The target is the pre-rRNA-processing protein TSR2 homolog from Taeniidae: MDTPLSRYIQKVFSSWTVLRIAEQQCSGGMDTPRKIRDLVPYITQRLTRQTQAYNIAEWLNEYLCQVLNVLCEDDSHFDVADLISEAYSLHLAGKINQIIELTAKVPAACDLSSCSSQVVCDEAVVSDISEESGGSSDPDNSDHGLEMDIN

The starting design is a 65-residue minibinder: PSPYERVAAAIPESEAGRRRARRVMRRLAPRMTPAQKQRSHVLRKAMKKDPAAVQQEILELWRSV

Predicted starting complex, target first:
Amino acid sequence: MDTPLSRYIQKVFSSWTVLRIAEQQCSGGMDTPRKIRDLVPYITQRLTRQTQAYNIAEWLNEYLCQVLNVLCEDDSHFDVADLISEAYSLHLAGKINQIIELTAKVPAACDLSSCSSQVVCDEAVVSDISEESGGSSDPDNSDHGLEMDIN
Amino acid sequence: PSPYERVAAAIPESEAGRRRARRVMRRLAPRMTPAQKQRSHVLRKAMKKDPAAVQQEILELWRSV
Repeated sequence: MDTPLSRYIQKVFSSWTVLRIAEQQCSGGMDTPRKIRDLVPYITQRLTRQTQAYNIAEWLNEYLCQVLNVLCEDDSHFDVADLISEAYSLHLAGKINQIIELTAKVPAACDLSSCSSQVVCDEAVVSDISEESGGSSDPDNSDHGLEMDIN
Repeated sequence: PSPYERVAAAIPESEAGRRRARRVMRRLAPRMTPAQKQRSHVLRKAMKKDPAAVQQEILELWRSV
């Protein structure tokens, strides 16, 4: 469905580093580009008035892990979830022009090279994703109290 | 110190410590209540900006799960 909300989400995803990594590495197999495009309707079809940002973050993480075989180790999916939640609130309020304004403000991929920070004094960039974030190092020691939690 | 205390102590020290903390949070997420998930969302974002400021709150979250 081509709505202002879906166009906003598409643009946000086009600048999202973990999705660019997945596309570059074909981590979802031969269908990786289609699977990345399908993430938009996967999210928009699940949104309800009761949806909170943490729900969206969980959906993003599930899709990244299960469909695209990448881990979002920098937790940037929480920032993306907040953006989607804000846009969805505008969508429910019928504030189409505000969604269009948000879309215009989404940085192109060049945001990765220049955003925040010309501010040399802090690491204010929300995107601090390291390359190869899916390659989580195993715990250096076998701290079994941590490894046994989740299956 | 408990395993959670050791991981939490590393949060302000290094990116490796923060990666381990994110792994703990991912492992605990299926056991969290909606309120705990909401808190985890806030704390994981804040850890990126000021890890020392949220270290104790993250530990308290883990203990509450």

The site combines the target's aromatic Tyr54 and Phe78 with acidic residues, namely Glu58, Asp79 and Asp82 on helices and Glu73 and Asp75 in a loop. Binder helix 3 meets this surface through Lys37, Gln38, His41, Arg44, Lys45 and Lys48, and Arg22 reaches the loop from helix 2. Binder Val7 and Val24 also rest against Leu146 in the target's C-terminal tail. All structures and outcomes here are computed, with effects on binding inferred from modelled complexes rather than measured. Each trial is compared with the parent sequence, meaning the best design up to that point.

Trial 1 puts tyrosine in place of Arg22 in binder helix 2 and is predicted to weaken binding greatly. The arginine hydrogen-bonds to the backbone of target Glu73 and lies against Asp75, whereas the variant cannot be placed reliably. A neutral ring is probably a poor substitute for a flexible cation beside this acidic loop.

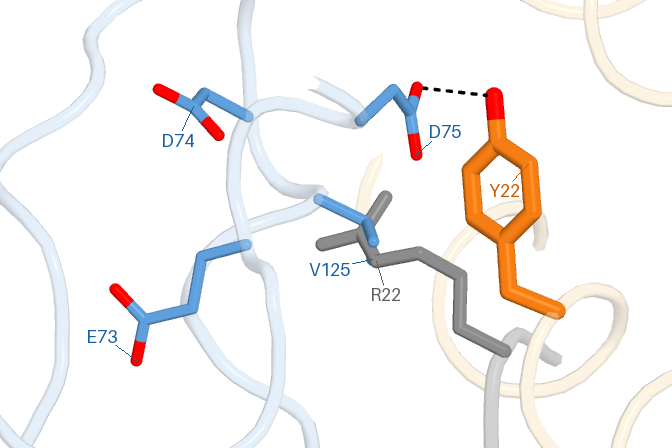
Tyrosine (orange) in place of binder Arg22 (gray), with target Glu73, Asp74, Asp75 and Val125 in blue. The close-ups each come from a single predicted structure, whose polar contacts are dashed; a bond that most other predictions lack is treated as absent in the text.

In trial 2, proline in place of Lys37 in helix 3 is computed to be highly unfavorable. The lysine packs against target Tyr54 and forms a salt bridge with Glu58. Proline cannot supply that charge and may also distort the helix, either of which could explain why no dependable binding mode emerges.

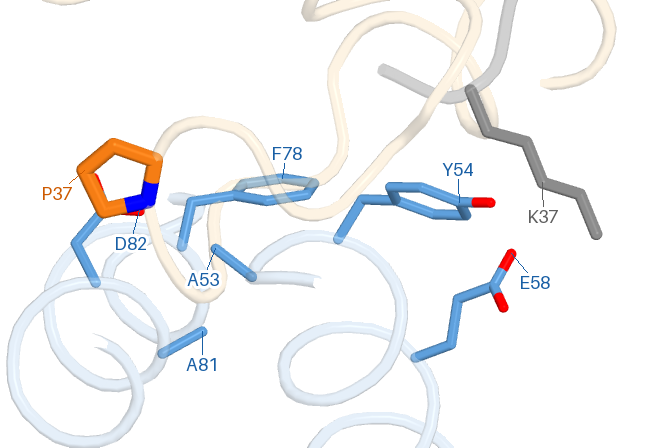
Proline in place of Lys37, overlaid on the parent pose near target Tyr54 and Glu58.

Tryptophan in place of Gln38, in trial 3, ranks far lower than the parent sequence. This helix 3 glutamine sits against target Tyr54. The bulky indole may not fit there, although the modelled complex is too uncertain to establish a clash.

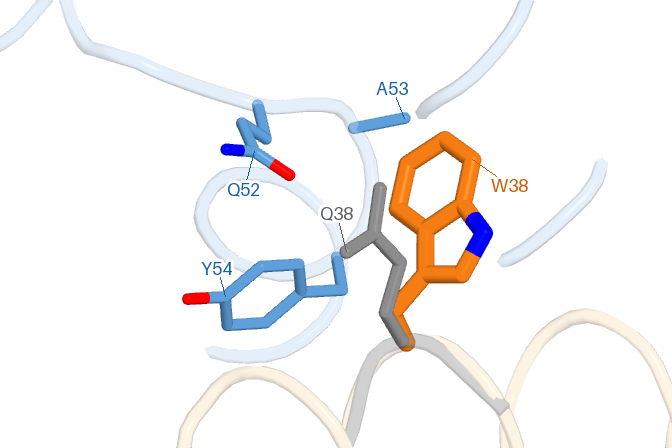
Tryptophan in place of Gln38, overlaid on the parent pose with target Gln52, Ala53 and Tyr54.

Trial 4, with leucine in place of Arg22, is predicted to be strongly deleterious. Leucine's side chain cannot reproduce the hydrogen bond to target Glu73, and the binder's position becomes uncertain. An aliphatic group appears no better suited to the acidic loop than an aromatic one.

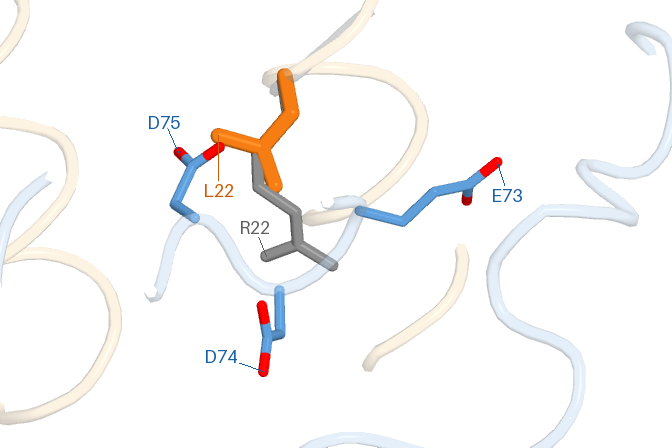
Leucine in place of Arg22, overlaid on the parent pose with target Glu73, Asp74 and Asp75.

Trial 5 introduces tryptophan in place of Leu28 in helix 2 and ranks much lower. The leucine has no consistent contact with the target, so lost contacts do not explain the poorly defined complex. The larger ring might disturb packing among the binder's own helices.

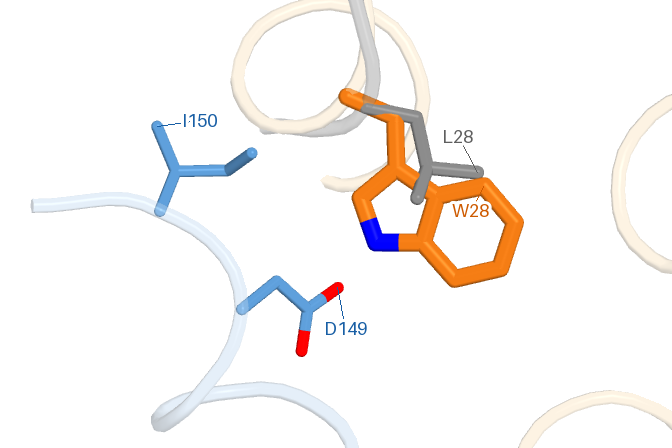
Tryptophan in place of Leu28, overlaid on the parent pose with target Asp149 and Ile150.

Trial 6 combines leucine in place of Arg26 with lysine in place of Arg44, and the pair is computed to be very unfavorable. Arg26, on helix 2, only grazes target Glu73, while Arg44, on helix 3, forms a salt bridge with target Asp75 and leans on Phe78. The variant has no convincing placement. Lysine keeps the charge but lacks the flat guanidinium group, which may matter, though either change could be responsible.

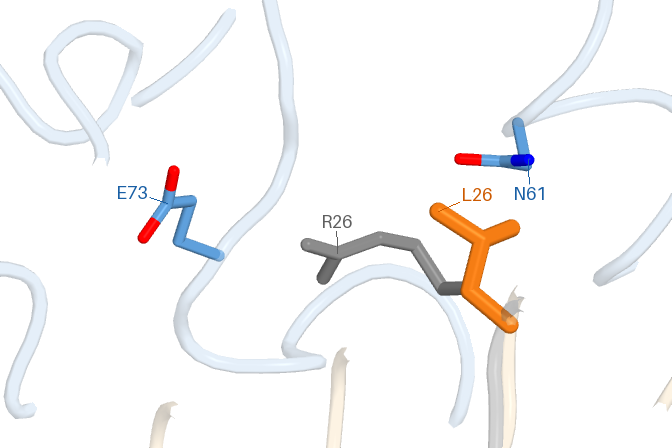
Leucine in place of Arg26, overlaid on the parent pose with target Asn61 and Glu73.

In trial 7, leucine in place of Arg23 and aspartate in place of Pro34 are together predicted to weaken binding sharply. Arg23, in helix 2, has no regular partner on the target, and Pro34, in helix 3, merely brushes target Tyr54. Such marginal contacts do not account for the loss of a well-defined complex.

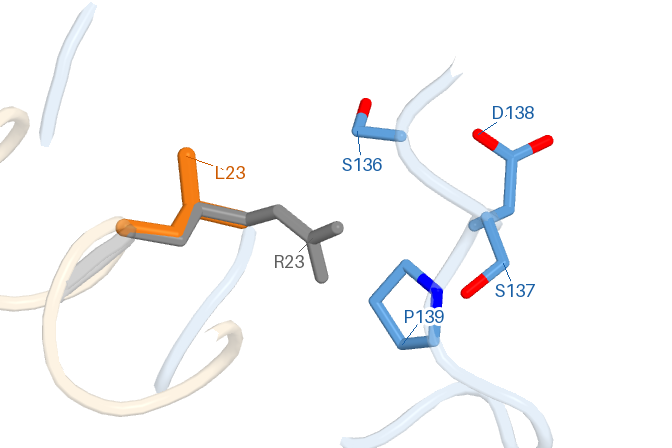
Leucine in place of Arg23, overlaid on the parent pose with target Ser136 through Pro139.

Trial 8 places leucine in the binder in place of Gln38 and ranks lower. Glutamine's contact with target Tyr54 gives way to an uncertain arrangement. The penalty is smaller than with tryptophan, but both results suggest that a polar amide suits this position better than a hydrophobic group.

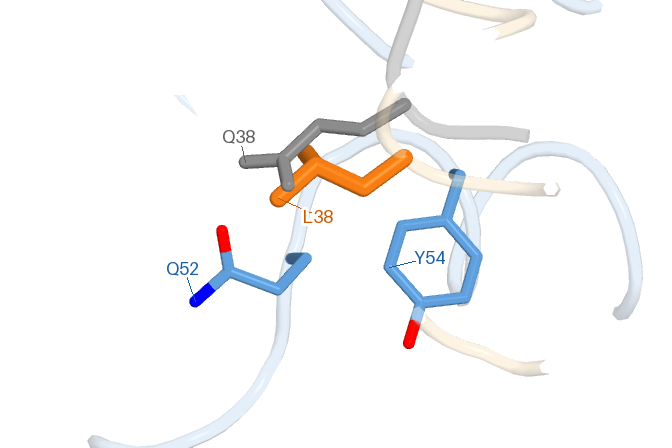
Leucine in place of Gln38, with target Gln52 and Tyr54.

Aspartate in place of Pro34, alone in trial 9, is predicted to be roughly neutral and is not retained. Aspartate rests more fully on target Tyr54 than proline does, but the binder shifts and its Val24 leaves target Leu146. The drop in trial 7 therefore probably reflects leucine at position 23, by itself or in combination.

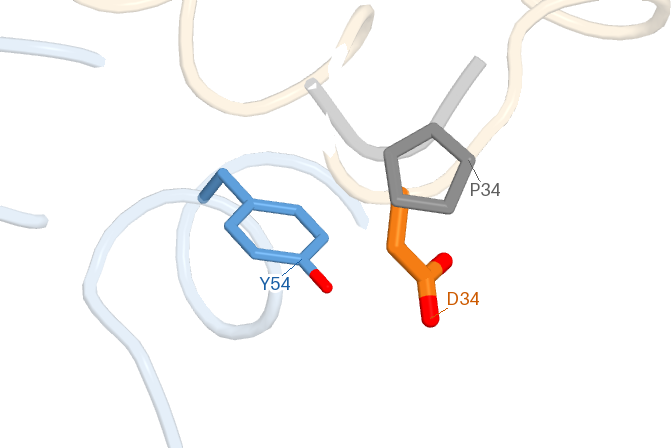
Aspartate in place of Pro34, with target Tyr54.

With threonine in place of Arg22, trial 10 is computed to be strongly unfavorable. No trustworthy pose replaces the one in which arginine meets target Glu73 and Asp75. Threonine is polar but short and uncharged, so the replacements at this position collectively suggest a need for arginine's reach and charge.

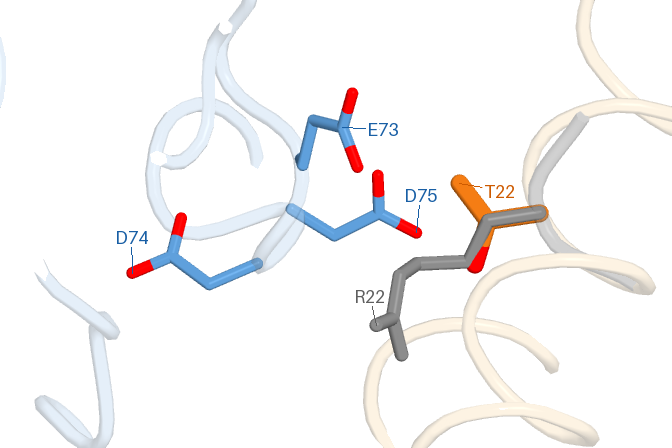
Threonine in place of Arg22, overlaid on the parent pose with target Glu73, Asp74 and Asp75.

Trial 11, tyrosine in place of Lys48 in helix 3, ranks far lower. The change removes a salt bridge to target Asp79 and leaves the binder's orientation in doubt. The cluster of target carboxylates here presumably favors an ammonium group over a phenol.

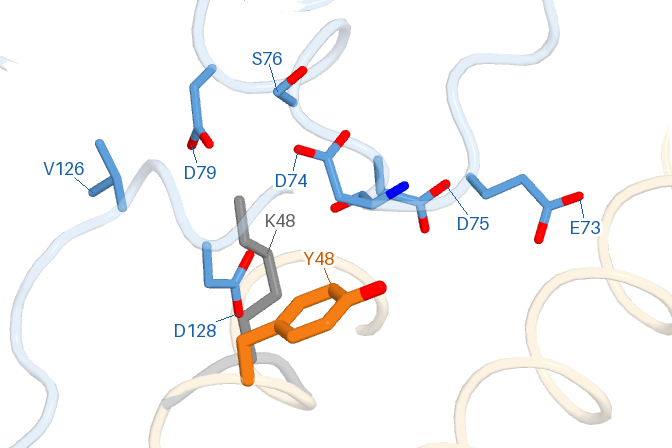
Tyrosine in place of Lys48, overlaid on the parent pose near target Asp74, Asp75 and Asp79.

In trial 12, glutamine in place of Arg23 is predicted to strengthen binding. Where arginine has no lasting contact, glutamine lightly touches target Leu146, and the pose adjusts. So faint a contact hardly explains the gain, which may be indirect. Gln23 becomes part of the parent sequence.

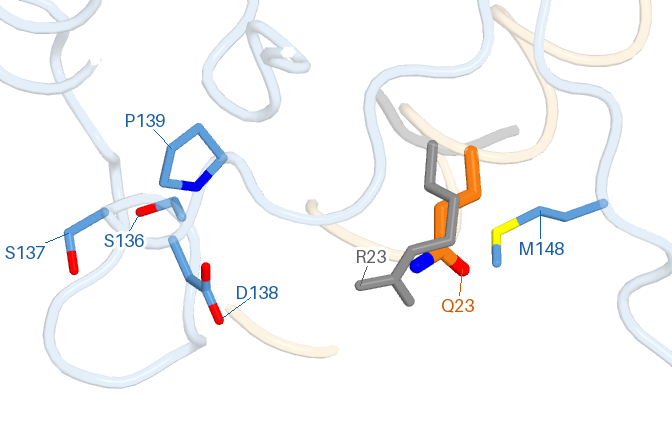
Glutamine in place of Arg23, with target Ser136 through Pro139 and Met148.

Glutamate in place of Arg44, in trial 13, is predicted to be severely deleterious. Arginine lies against target Asp75 and Phe78 and pairs with the aspartate's charge, while the variant finds no reliable position. Reversing the charge likely turns that attraction into repulsion.

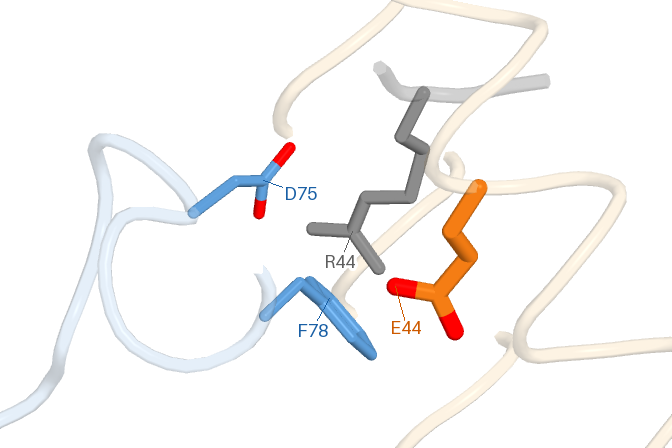
Glutamate in place of Arg44, with target Asp75 and Phe78.

Trial 14 puts leucine in place of Lys45 in helix 3 and is computed to be favorable. Lysine contacts target Phe78 and forms salt bridges with Asp79 and Asp82. Leucine gives up those bridges but still packs against Phe78 and Asp79, and in the shifted pose binder His41 keeps its hydrogen bond to target Asp82 while losing its packing there. Nonpolar cover for Phe78 may be worth more than ion pairs that must compete with water. Leu45 is carried forward.

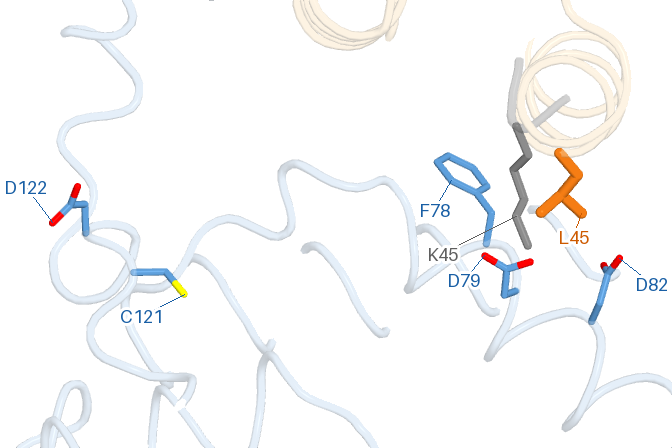
Leucine in place of Lys45, with target Phe78, Asp79 and Asp82.

In trial 15, tryptophan in place of Arg31 in helix 2 ranks much lower. The arginine does not engage the target consistently, and the variant complex is ill defined, so the contacts offer no explanation. Losing positive charge near an acidic target is one possibility, although other changes that remove a charge are tolerated.

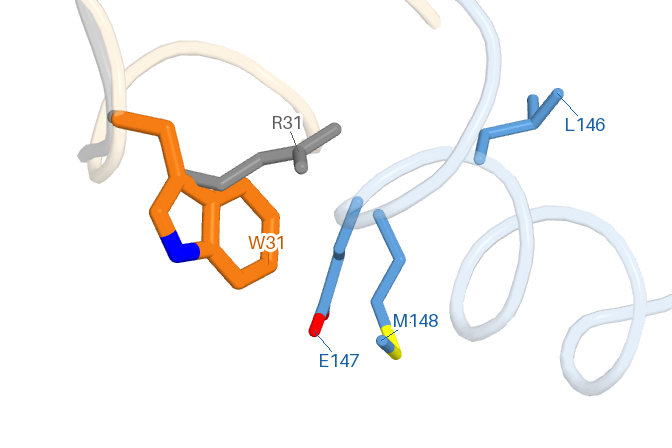
Tryptophan in place of Arg31, overlaid on the parent pose with target Leu146, Glu147 and Met148.

Trial 16 pairs alanine in place of Pro3 with glutamate in place of Lys37 and is predicted to weaken binding greatly. Pro3, in helix 1, has no stable target contact, whereas Lys37 engages target Tyr54 and Glu58. Repulsion from Glu58 is a plausible reason that the variant lacks a credible pose, but the changes are not separated.

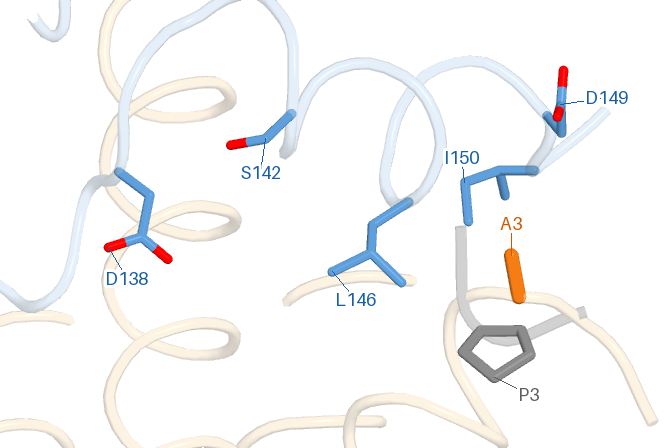
Alanine in place of Pro3, with target Leu146, Asp149 and Ile150.

Tyrosine in place of His41 and glutamine in place of Arg44, together in trial 17, are computed to be highly unfavorable. His41, on helix 3, nestles among target Ala53, Tyr54 and Phe78 and hydrogen-bonds to Asp82. The pair enlarges this ring and removes the charge that binder Arg44 offers target Asp75. Either could underlie the uncertain placement that results.

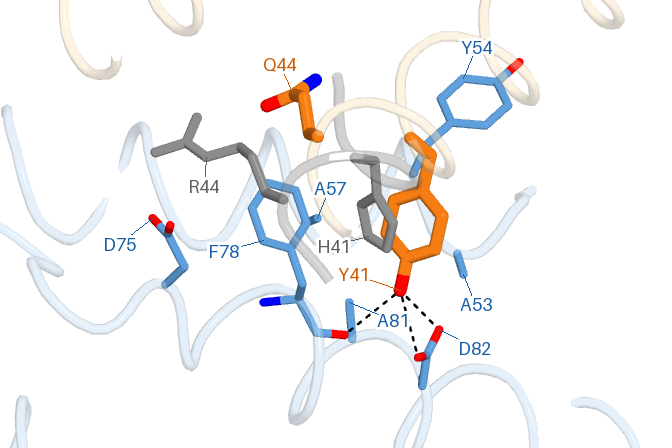
Tyrosine in place of His41 and glutamine in place of Arg44, with target Tyr54, Asp75, Phe78 and Asp82.

Trial 18, with leucine in place of Tyr4 in helix 1 and phenylalanine in place of Met25 in helix 2, is predicted to be beneficial. Tyr4 rests on target Ile150, but neither Met25 nor either new residue contacts the target persistently. The binder also shifts, and its Arg44 loses packing against target Asp75 while keeping the salt bridge. These contacts do not explain the gain, which might arise within the binder's fold. Both changes enter the parent sequence, with their individual contributions unknown.

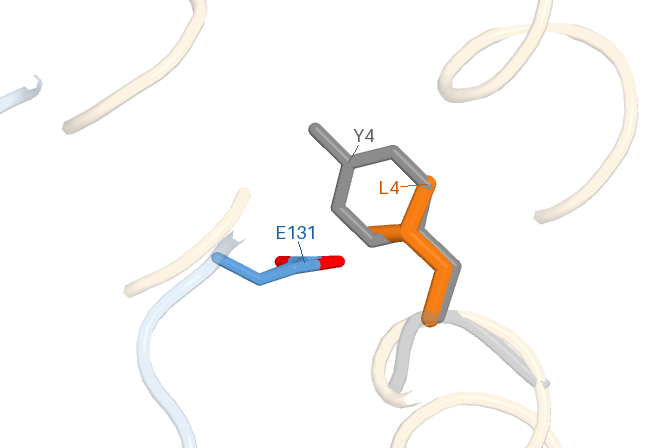
Leucine in place of Tyr4, with the previous binder overlaid on the new pose near target Glu131.

In trial 19, tyrosine in place of His41 on its own ranks far lower. Tyrosine retains contact with target Ala53, Tyr54 and Phe78, adds packing against Ala57 and Asp82, and hydrogen-bonds to the backbone of Phe78 and Asp82. However, the binder moves, and its Lys48 loses both its packing and its backbone hydrogen bond at target Asp75. The larger ring may gain local contacts at the cost of the fit along the acidic loop.

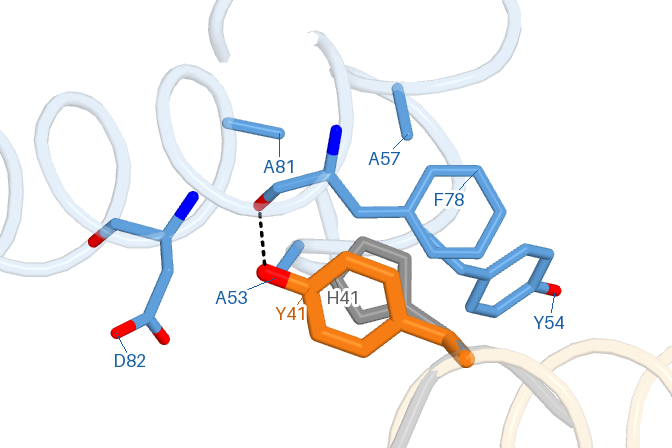
Tyrosine in place of His41, with the parent overlaid on the new pose near target Ala53, Tyr54, Ala57, Phe78 and Asp82.

The best design is that of trial 18, which carries Leu4, Gln23, Phe25 and Leu45, ranks far higher than the start and has a confidently predicted interface: PSPLERVAAAIPESEAGRRRARQVFRRLAPRMTPAQKQRSHVLRLAMKKDPAAVQQEILELWRSV

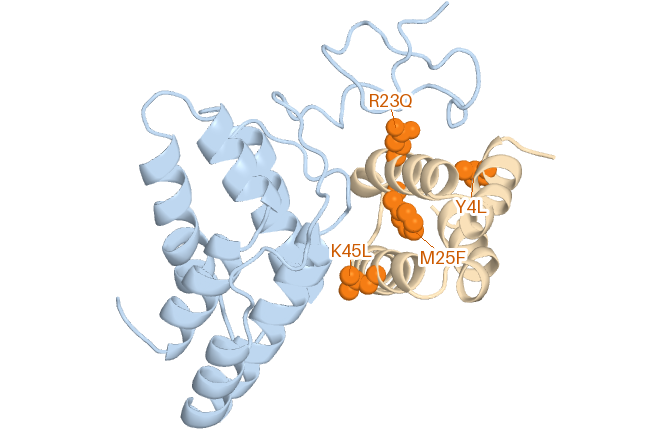
The final complex, with the target pale blue, the binder pale orange and side chains that differ from the start as orange spheres.

For this target, the predictions favor a helix that covers the aromatic residues and presents basic side chains to the surrounding acids. Binder Lys37 pairs with target Glu58, Arg44 with target Asp75, and Lys48 with target Asp79 as well as the backbone of Asp74 and Asp75. From helix 2, binder Arg22 hydrogen-bonds to the backbone of target Glu73, and binder Arg26 lies against target Leu71. Between the charged positions, the preferred binder residues are glutamine at 38 beside target Tyr54, a compact histidine at 41 that hydrogen-bonds to target Asp82, and hydrophobic leucine at 45 against target Phe78. Away from the main site, glutamine at 23 and the combination of Leu4 and Phe25 are also favored.

The predictions disfavor uncharged replacements for binder Arg22, tyrosine at 41 or 48, proline at 37, hydrophobic residues at 38, and an acidic residue at 44 and probably at 37. They also argue against tryptophan at 28 or 31, even though neither position holds the target steadily.